Side-chain replacements in a minibinder against an Rpn family nuclease

The target is an Rpn family recombination-promoting nuclease/putative transposase from Paenibacillaceae, possibly a single domain of it.

Target sequence: MGTETDEHHTIHYRHDTSYRFLLSSKKLFVELLRSFVQKEWVERIDETNVQEIPHSFVLQDFKRKEADLVYRVKVNGQDVVFYLLLEMQSKVDFLMPYRLLLYQVEIWRYLMKDQEKAKDKPKTFRLPPIVPIVLYNGKRRWTASRQFRQLLANETMFGSELLNFEYVLIDVARYTEEELL

Starting binder: QELLSDEELRQMVASGMDPDEASKLFQLIMRRRARNTSDPEEAQQFYEYGEDVTRRISRYVKEQERRRRRRR

Predicted complex (target, then binder):
């Protein structure tokens, strides 16, 4: 009769679960934006118009199951989508810009499919902008590329014909104790 | 203007979140908001709120531990 269990002597918390729970608060999510997206328009977010998009629609083809939050937000009456990826206690993902591109395309695919089902379709459709954010709490310094074009071979030989975007990085482990407490 | 109600904080603790990591993230957000505001009274309110939530998380964790001991 073997009985053992490390669970009786060790409580293991899931860091991504904690951050996901906190940032499922729409008000706290808006405060996160105001803290790390330092633009005047962030103050004009309508907190009553924050809507989570179910991540199951944008992650059908990916292995991740609880690592992100997708918010549709009204800013001066315009839709802006924020994609927040929680990269907790993981190795630095050097293909992060590629992953973020895939997520943006999946979100746009979902939004375009939803638009086609609407009864009152607008005559001019425009894709909402998507702001990708990575919230990282690993031990190593985040050294992955911050721009998509930096993943492309010989990208400096080309100009604007190459796809590019930059994401917001929040590297929690690099803040001082004074900044956290 | 609460960003997290007492009920939400208690649910977070009951769900088994890591209280140290949750407090760190909440404090990070509050301290960055305080640094980004020019109004010293508003900055102080952010600092105090971060400390208040940290204390409440710690208190609710202790309450949950006492409940678990009584159930055994």
């Amino acid at each position: 009769m073997g009985t053992e269990t490390d669970e009786h002597h060790t409580i293991h918390y899931r860091h991504d679960t904690s951050y996901r729970f906190l940032l499922s608060s729409k008000k706290l999510f808006v405060e996160l934006l105001r803290s790390f997206v330092q633009k005047e328009w962030v103050e004009r977010i309508d907190e009553t118009n924050v809507q989570e998009i179910p991540h199951s629609f944008v992650l059908q083809d990916f292995k991740r199951k609880e690592a992100d939050l997708v918010y549709r937000v009204k800013v001066n009456g315009q839709d802006v989508v924020f994609y927040l990826l929680l990269e907790m206690q993981s190795k630095v993902d050097f293909l992060m810009p590629y992953r973020l591109l895939l997520y943006q395309v999946e979100i746009w695919r979902y939004l375009m499919k939803d638009q086609e089902k609407a009864k009152d379709k607008p005559k001019t459709f425009r894709l909402p902008p998507i702001v990708p954010i990575v919230l990282y709490n690993g031990k190593r310094r985040w050294t992955a590329s911050r721009q998509f074009r930096q993943l492309l071979a010989n990208e400096t030989m080309f100009g604007s014909e190459l796809l590019n975007f930059e994401y917001v990085l929040i590297d929690v482990a690099r803040y001082t104790e004074e900044e956290l407490l | 203007q609460e960003l997290l109600s007492d009920e939400e904080l208690r649910q977070m603790v009951a769900s088994g979140m890591d209280p140290d990591e949750a407090s760190k993230l909440f404090q990070l957000i509050m301290r960055r908001r305080a640094r980004n505001t020019s109004d010293p009274e508003e900055a102080q309110q952010f600092y105090e709120y971060g400390e208040d939530v940290t204390r409440r998380i710690s208190r609710y964790v202790k309450e949950q531990e006492r409940r678990r001991r009584r159930r055994r």

All structures and binding effects here are model predictions, and experiments might show otherwise.

In the binder's second helix, Pro19 rests on target Tyr13, and Ile29 lies against target Leu28, Glu31 and Leu32, with a backbone hydrogen bond to Ser35. Does P19Y/I29H cost any binding relative to the incumbent, the best design so far?

Result: Yes, predicted binding drops sharply, and the starting design stays. The variant cannot be placed reliably on the target. Polar histidine may suit the leucine patch poorly, but either replacement could be responsible.

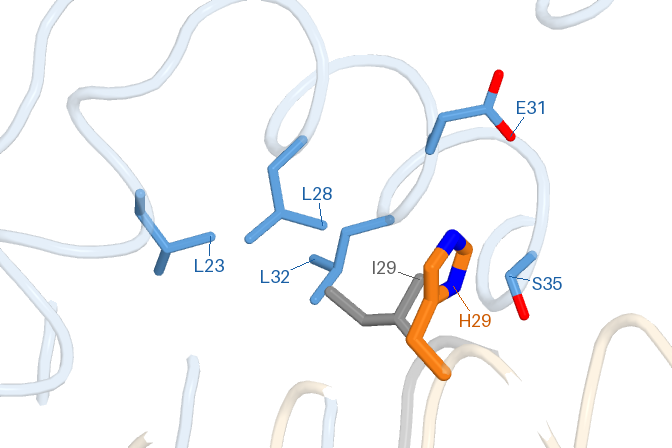
I29H near target Leu28, Glu31 and Leu32, with the old side chain gray, the new one orange and target residues blue. Only one of the repeated predictions is pictured each time, with dashes for its possible hydrogen bonds; the text goes by what most predictions agree on, which may be fewer bonds.

Also in the second helix, binder Glu21 touches target His15 and hydrogen-bonds to Tyr19 and Asn137, while binder Gln27 has no lasting contact. How would you describe the impact of E21D/Q27P?

Result: Negative, the model suggests. The shorter Asp21 hydrogen-bonds to target His15 and touches Ser18 and Tyr19, losing both original bonds. Pro27 stays off the target but could disturb the helix, so the cause is unresolved.

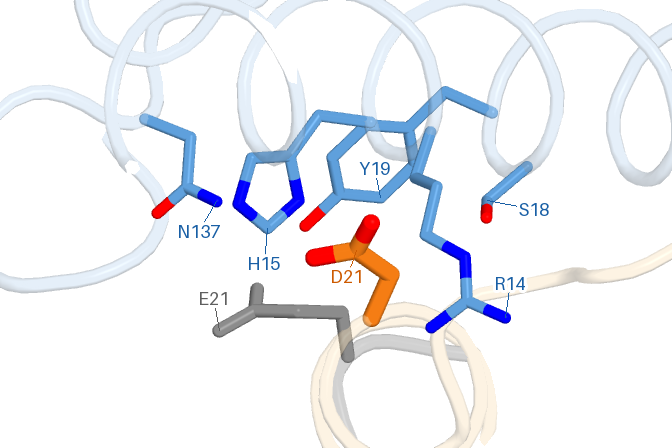
E21D with target His15, Tyr19 and Asn137.

Ser15, in the binder's first helix, sits against target Phe21. Does S15Y strengthen binding?

Result: No, predicted binding stays about the same, and the incumbent stands. Tyrosine keeps the Phe21 contact and adds packing and hydrogen bonds to target Arg14. Why these bring no gain is unclear.

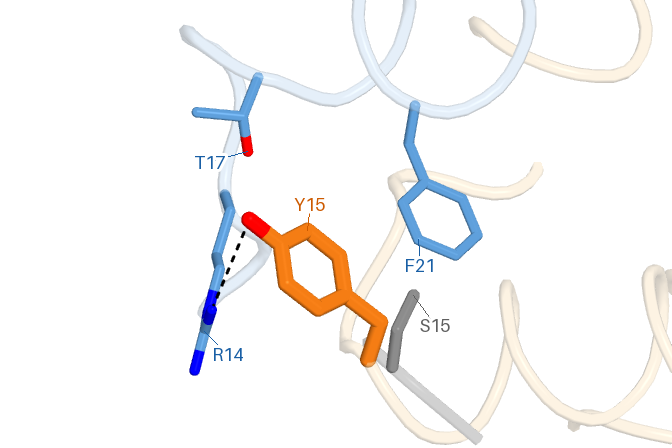
S15Y beside target Arg14 and Phe21.

Binder Ile29 contacts target Leu28, Glu31, Leu32 and Ser35. What happens to binding with I29V?

Result: It is predicted to weaken. Valine keeps Glu31 and Leu32 but loses Leu28 and the backbone bond to Ser35. Although only one carbon smaller, it probably underfills the site.

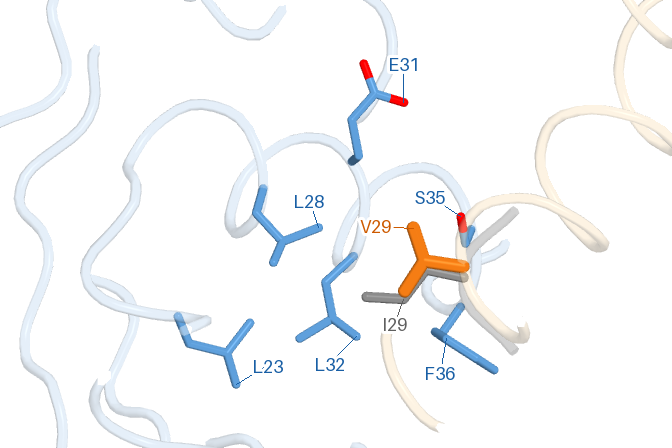
I29V among target Leu28, Glu31, Leu32 and Ser35.

Asp18, in the loop between the binder's first two helices, touches target Tyr13 and hydrogen-bonds through its backbone to Ser18. Does D18L cost any binding?

Result: No, modelled binding holds, with no gain to carry forward. Leucine leans on target Arg14 and His15 instead, and the backbone bond survives. The acid itself seems dispensable.

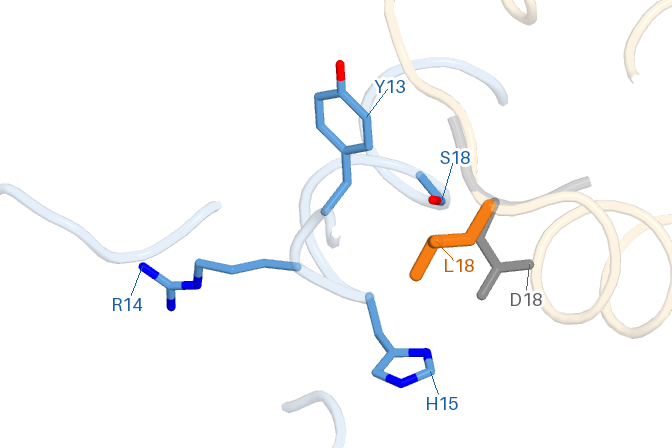
D18L near target Tyr13, Arg14, His15 and Ser18.

Binder Glu21 hydrogen-bonds to target Tyr19 and Asn137 and touches His15. How would you describe the impact of E21Y?

Result: Negative, by prediction. The ring lies against target His15 and Tyr19 but makes neither hydrogen bond. Its packing apparently falls short of replacing the carboxylate's polar contacts.

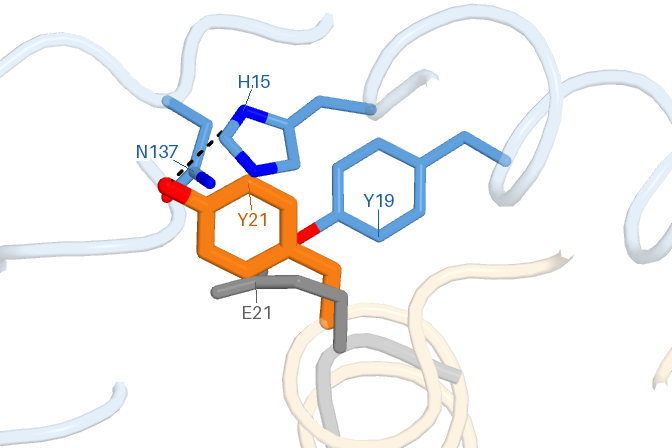
E21Y with target His15, Tyr19 and Asn137.

Binder Ile29 sits against target Leu28, Glu31 and Leu32. Does I29N strengthen binding?

Result: No, predicted binding is far weaker, and the model finds no trustworthy bound arrangement. An amide is costly to bury against leucines, which may explain it. The histidine and valine variants also fit a need for a sizeable nonpolar side chain.

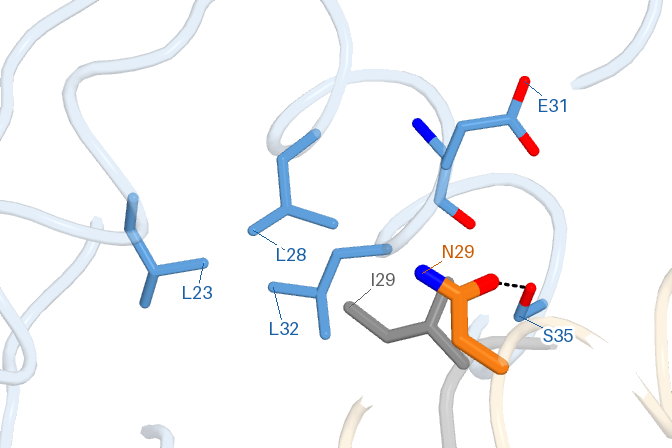
I29N near target Leu23, Leu28 and Leu32.

Binder Gln11, in the first helix, has no stable contact, while binder Leu28, in the second, nestles against target Phe36, Val172 and Tyr175. What happens with Q11E/L28S?

Result: Computed binding gets weaker. Glu11 stays clear of the target, and Ser28 only grazes Phe36, Val172, Thr176 and Glu179. Lost hydrophobic packing is the likelier cause, though the paired change leaves that unproven.

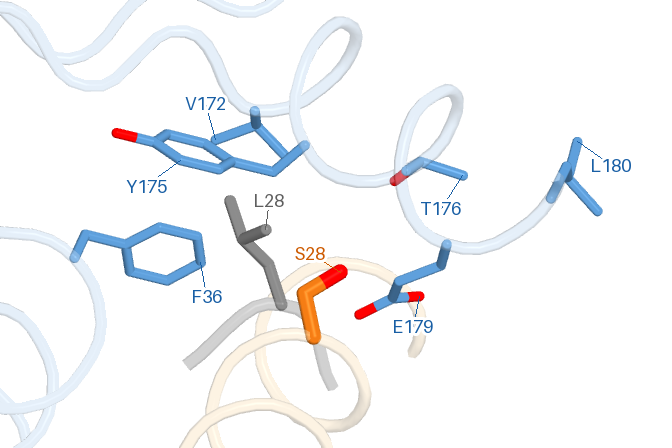
L28S facing target Phe36, Val172 and Tyr175.

Farther along the second helix, binder Asn36 just brushes target Arg34, Ser35 and Gln38. Does N36Q cost any binding?

Result: No, it gains predicted binding and becomes the incumbent. Gln36 hydrogen-bonds to the backbone of target Arg34 and Ser35. The extra methylene probably brings the amide within reach.

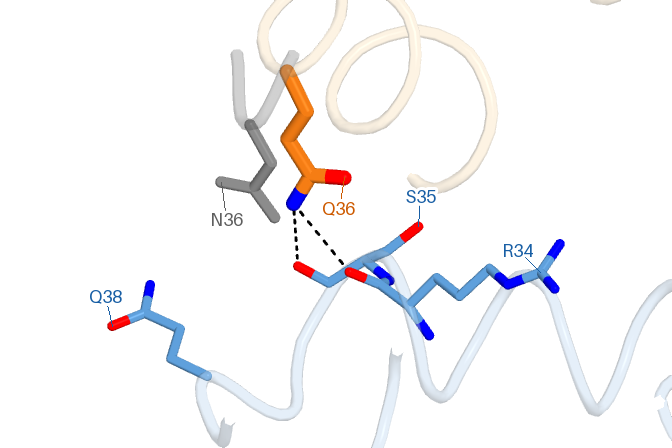
N36Q beside target Arg34, Ser35 and Gln38.

Met17, in the binder's loop after the first helix, rests on target Ser18. How would you describe the impact of M17V?

Result: Positive, in the model, and Val17 joins Gln36 in the incumbent. Valine touches target Thr17 as well as Ser18, although binder Ser15 loosens from target Phe21. A compact, less flexible side chain may settle here more readily.

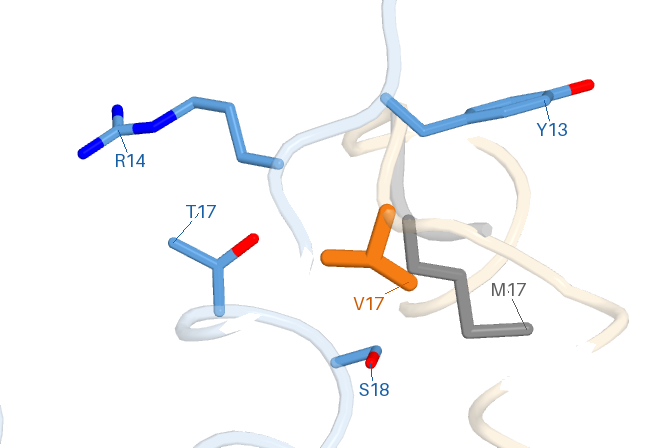
M17V with target Thr17 and Ser18.

Phe46, in the binder's third helix, scarcely reaches target Glu31. Does F46Y strengthen binding?

Result: No, predicted binding is much the same, so Phe46 stays. Tyrosine is equally marginal, and its hydroxyl appears to find no partner on the target.

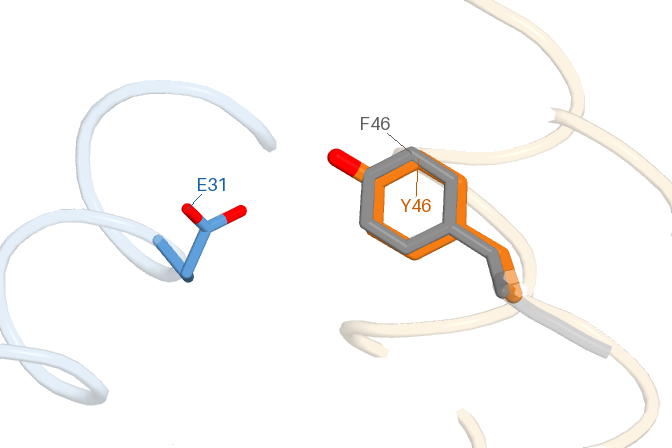
F46Y near target Glu31.

Binder Glu8, in the first helix, grazes target Phe21, and binder Glu21 has its contacts with target His15, Tyr19 and Asn137. What happens with E8F/E21P?

Result: Predicted binding is roughly unchanged, and neither replacement is adopted. Phe8 packs against target Phe21, Leu22 and Ser25. Pro21 touches His15 and Tyr19 but loses the hydrogen bonds. A gain and a loss may be cancelling.

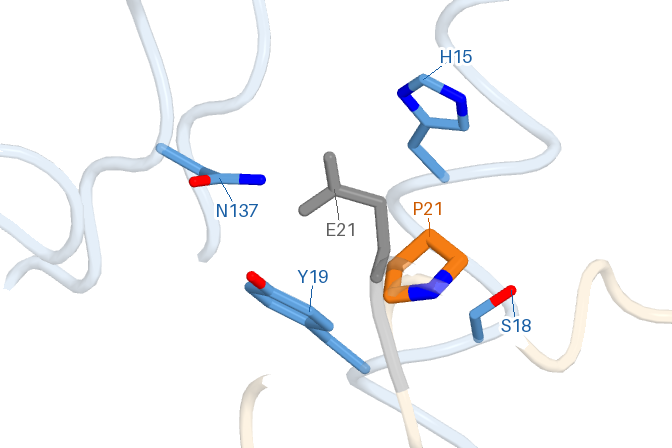
E21P with target His15, Tyr19 and Asn137.

Binder Ser15 now lies at the fringe of target Phe21, while binder Leu25, in the second helix, fits against target Tyr19, Leu22 and Leu23. Does S15D/L25Y cost any binding?

Result: Yes, the predicted loss is large. Asp15 hardly meets the target. Tyr25 leaves target Leu23, reaches Ser18 and Val172, and hydrogen-bonds to Asn137, which binder Glu21 relinquishes. Binder Met12 and Ala22 both lose target Leu22. Crowding by the ring is plausible, but the aspartate may contribute.

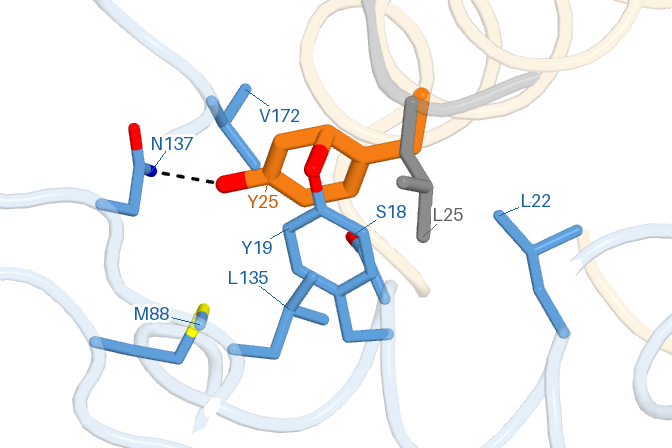
L25Y among target Tyr19, Leu22, Asn137 and Val172.

Leu4, in the binder's N-terminal loop, lies against target Ser25. How would you describe the impact of L4E?

Result: Negative, as modelled. Glutamate only skims target Leu22, Ser25 and Leu28. This largely nonpolar surface probably offers a charge little in return for shedding its water.

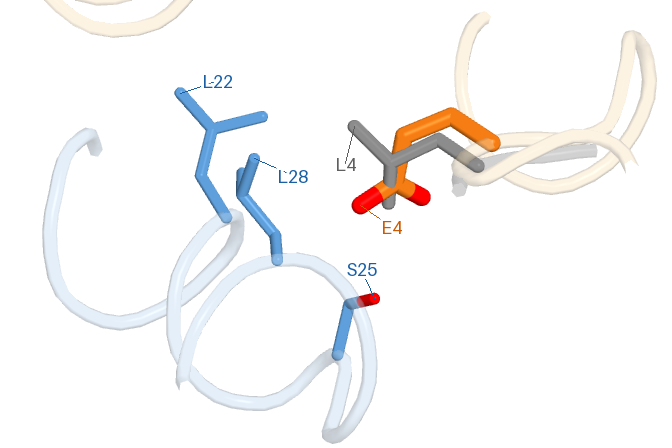
L4E near target Leu22, Ser25 and Leu28.

At the start of the second helix, binder Pro19 touches target Tyr13 and binder Asp20 has no regular partner. Does P19A/D20E strengthen binding?

Result: No, computed binding stays about level, and the incumbent remains. Neither new residue keeps a contact, so the proline's packing seems to matter little.

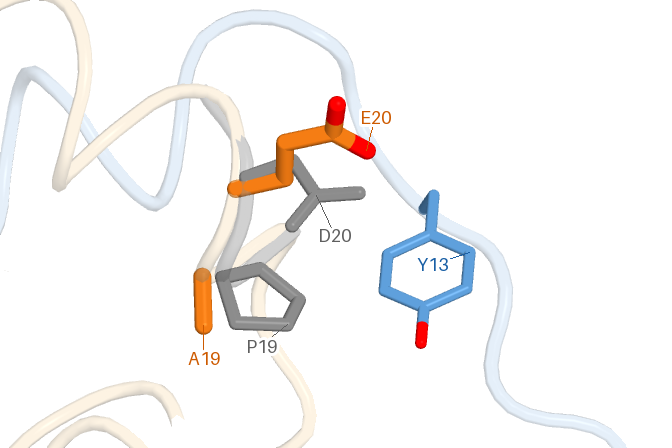
P19A/D20E with target Tyr13.

Binder Leu28 contacts target Phe36 and Tyr175. One helical turn on, binder Arg32 lies along both and along target Ser35, hydrogen-bonding to the serine's backbone. What happens with L28H/R32W?

Result: Predicted binding becomes much weaker. His28 shifts to target Val172 and Thr176. Trp32 keeps the packing without the hydrogen bond, and binder Ile29 also loses its bond to target Ser35. Both the polar ring at 28 and the lost bonds could contribute.

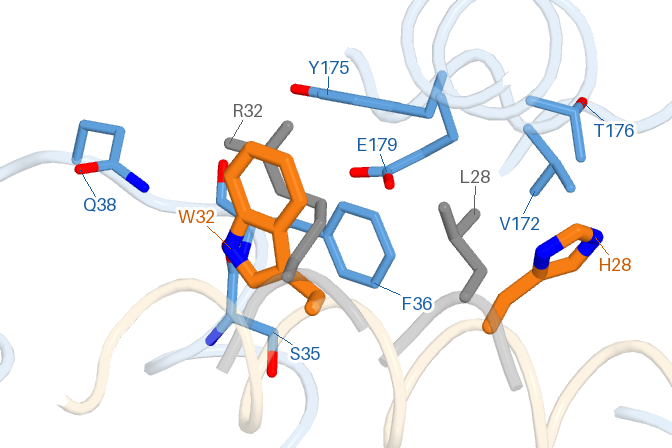
L28H/R32W near target Ser35, Phe36, Val172 and Tyr175.

Binder Glu8 makes glancing contact with target Phe21, and binder Ala22, in the second helix, touches target Leu22. Does E8F/A22T cost any binding?

Result: No, predicted binding improves, and both replacements enter the incumbent. Phe8 again covers target Phe21, Leu22 and Ser25, while Thr22 adds Ser18 to its Leu22 contact. Binder Leu4, Ser15 and Val17 also gain packing on target Leu22 or Phe21. Fuller burial of this hydrophobic patch is a likely reason, though neither replacement is tested alone.

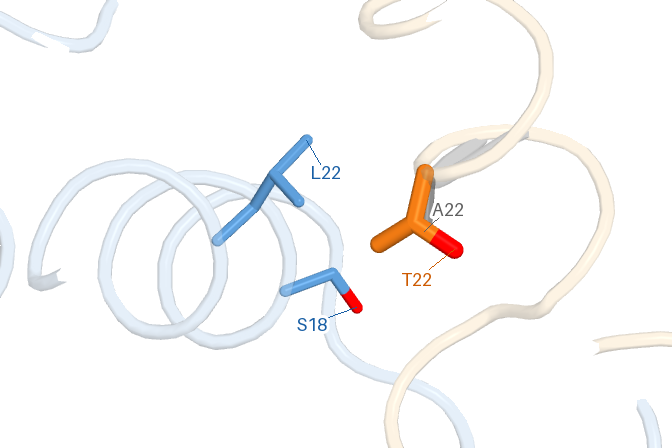
A22T against target Ser18 and Leu22.

Binder Gln11 lightly touches target Phe21. How would you describe the impact of Q11E?

Result: Negligible, by prediction, so Gln11 stays. Glutamate remains just as peripheral. This supports L28S as the source of the earlier Q11E/L28S loss, although the background differs.

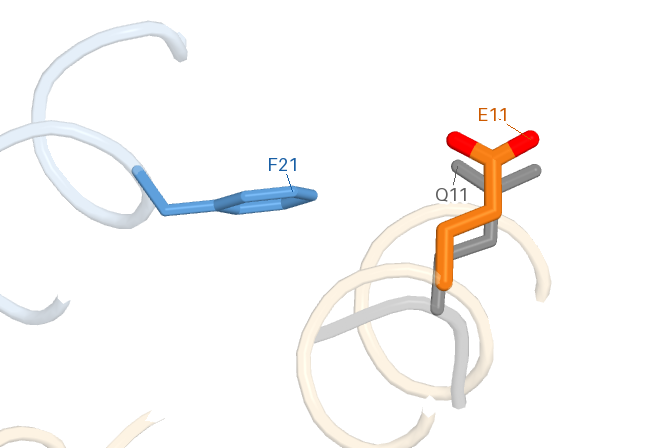
Q11E near target Phe21.

The best design carries E8F/M17V/A22T/N36Q. It has a confidently modelled interface and is predicted to bind far better than the start.

Final binder: QELLSDEFLRQMVASGVDPDETSKLFQLIMRRRARQTSDPEEAQQFYEYGEDVTRRISRYVKEQERRRRRRR

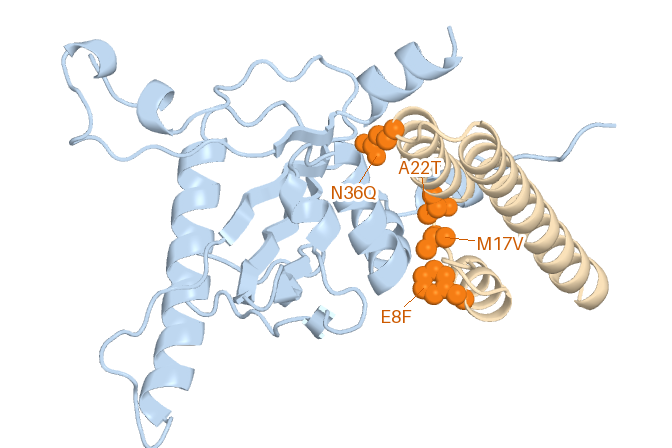
The final complex, with the target pale blue, the binder pale orange and side chains that differ from the start as orange spheres.

The predictions favor well-fitted nonpolar side chains on the target's helical face. Isoleucine at binder position 29, against target Leu28 and Leu32, has the clearest support. Leucines at binder positions 4, 25 and 28 also look worth keeping, the latter two on evidence from paired replacements. Around target Ser18, Phe21 and Leu22, the model prefers a compact valine at binder position 17 and the combination of Phe8 and Thr22.

Polar side chains are favored where they reach a partner: binder Glu21 to target Tyr19 and Asn137, and binder Gln36 and probably Arg32 to the target backbone around Ser35. Binder positions 11, 15, 18, 19, 20 and 46 each tolerate some change without predicted gain. The results argue against putting polar groups on the hydrophobic patches, shrinking binder Ile29, or trading established hydrogen bonds for aromatic bulk.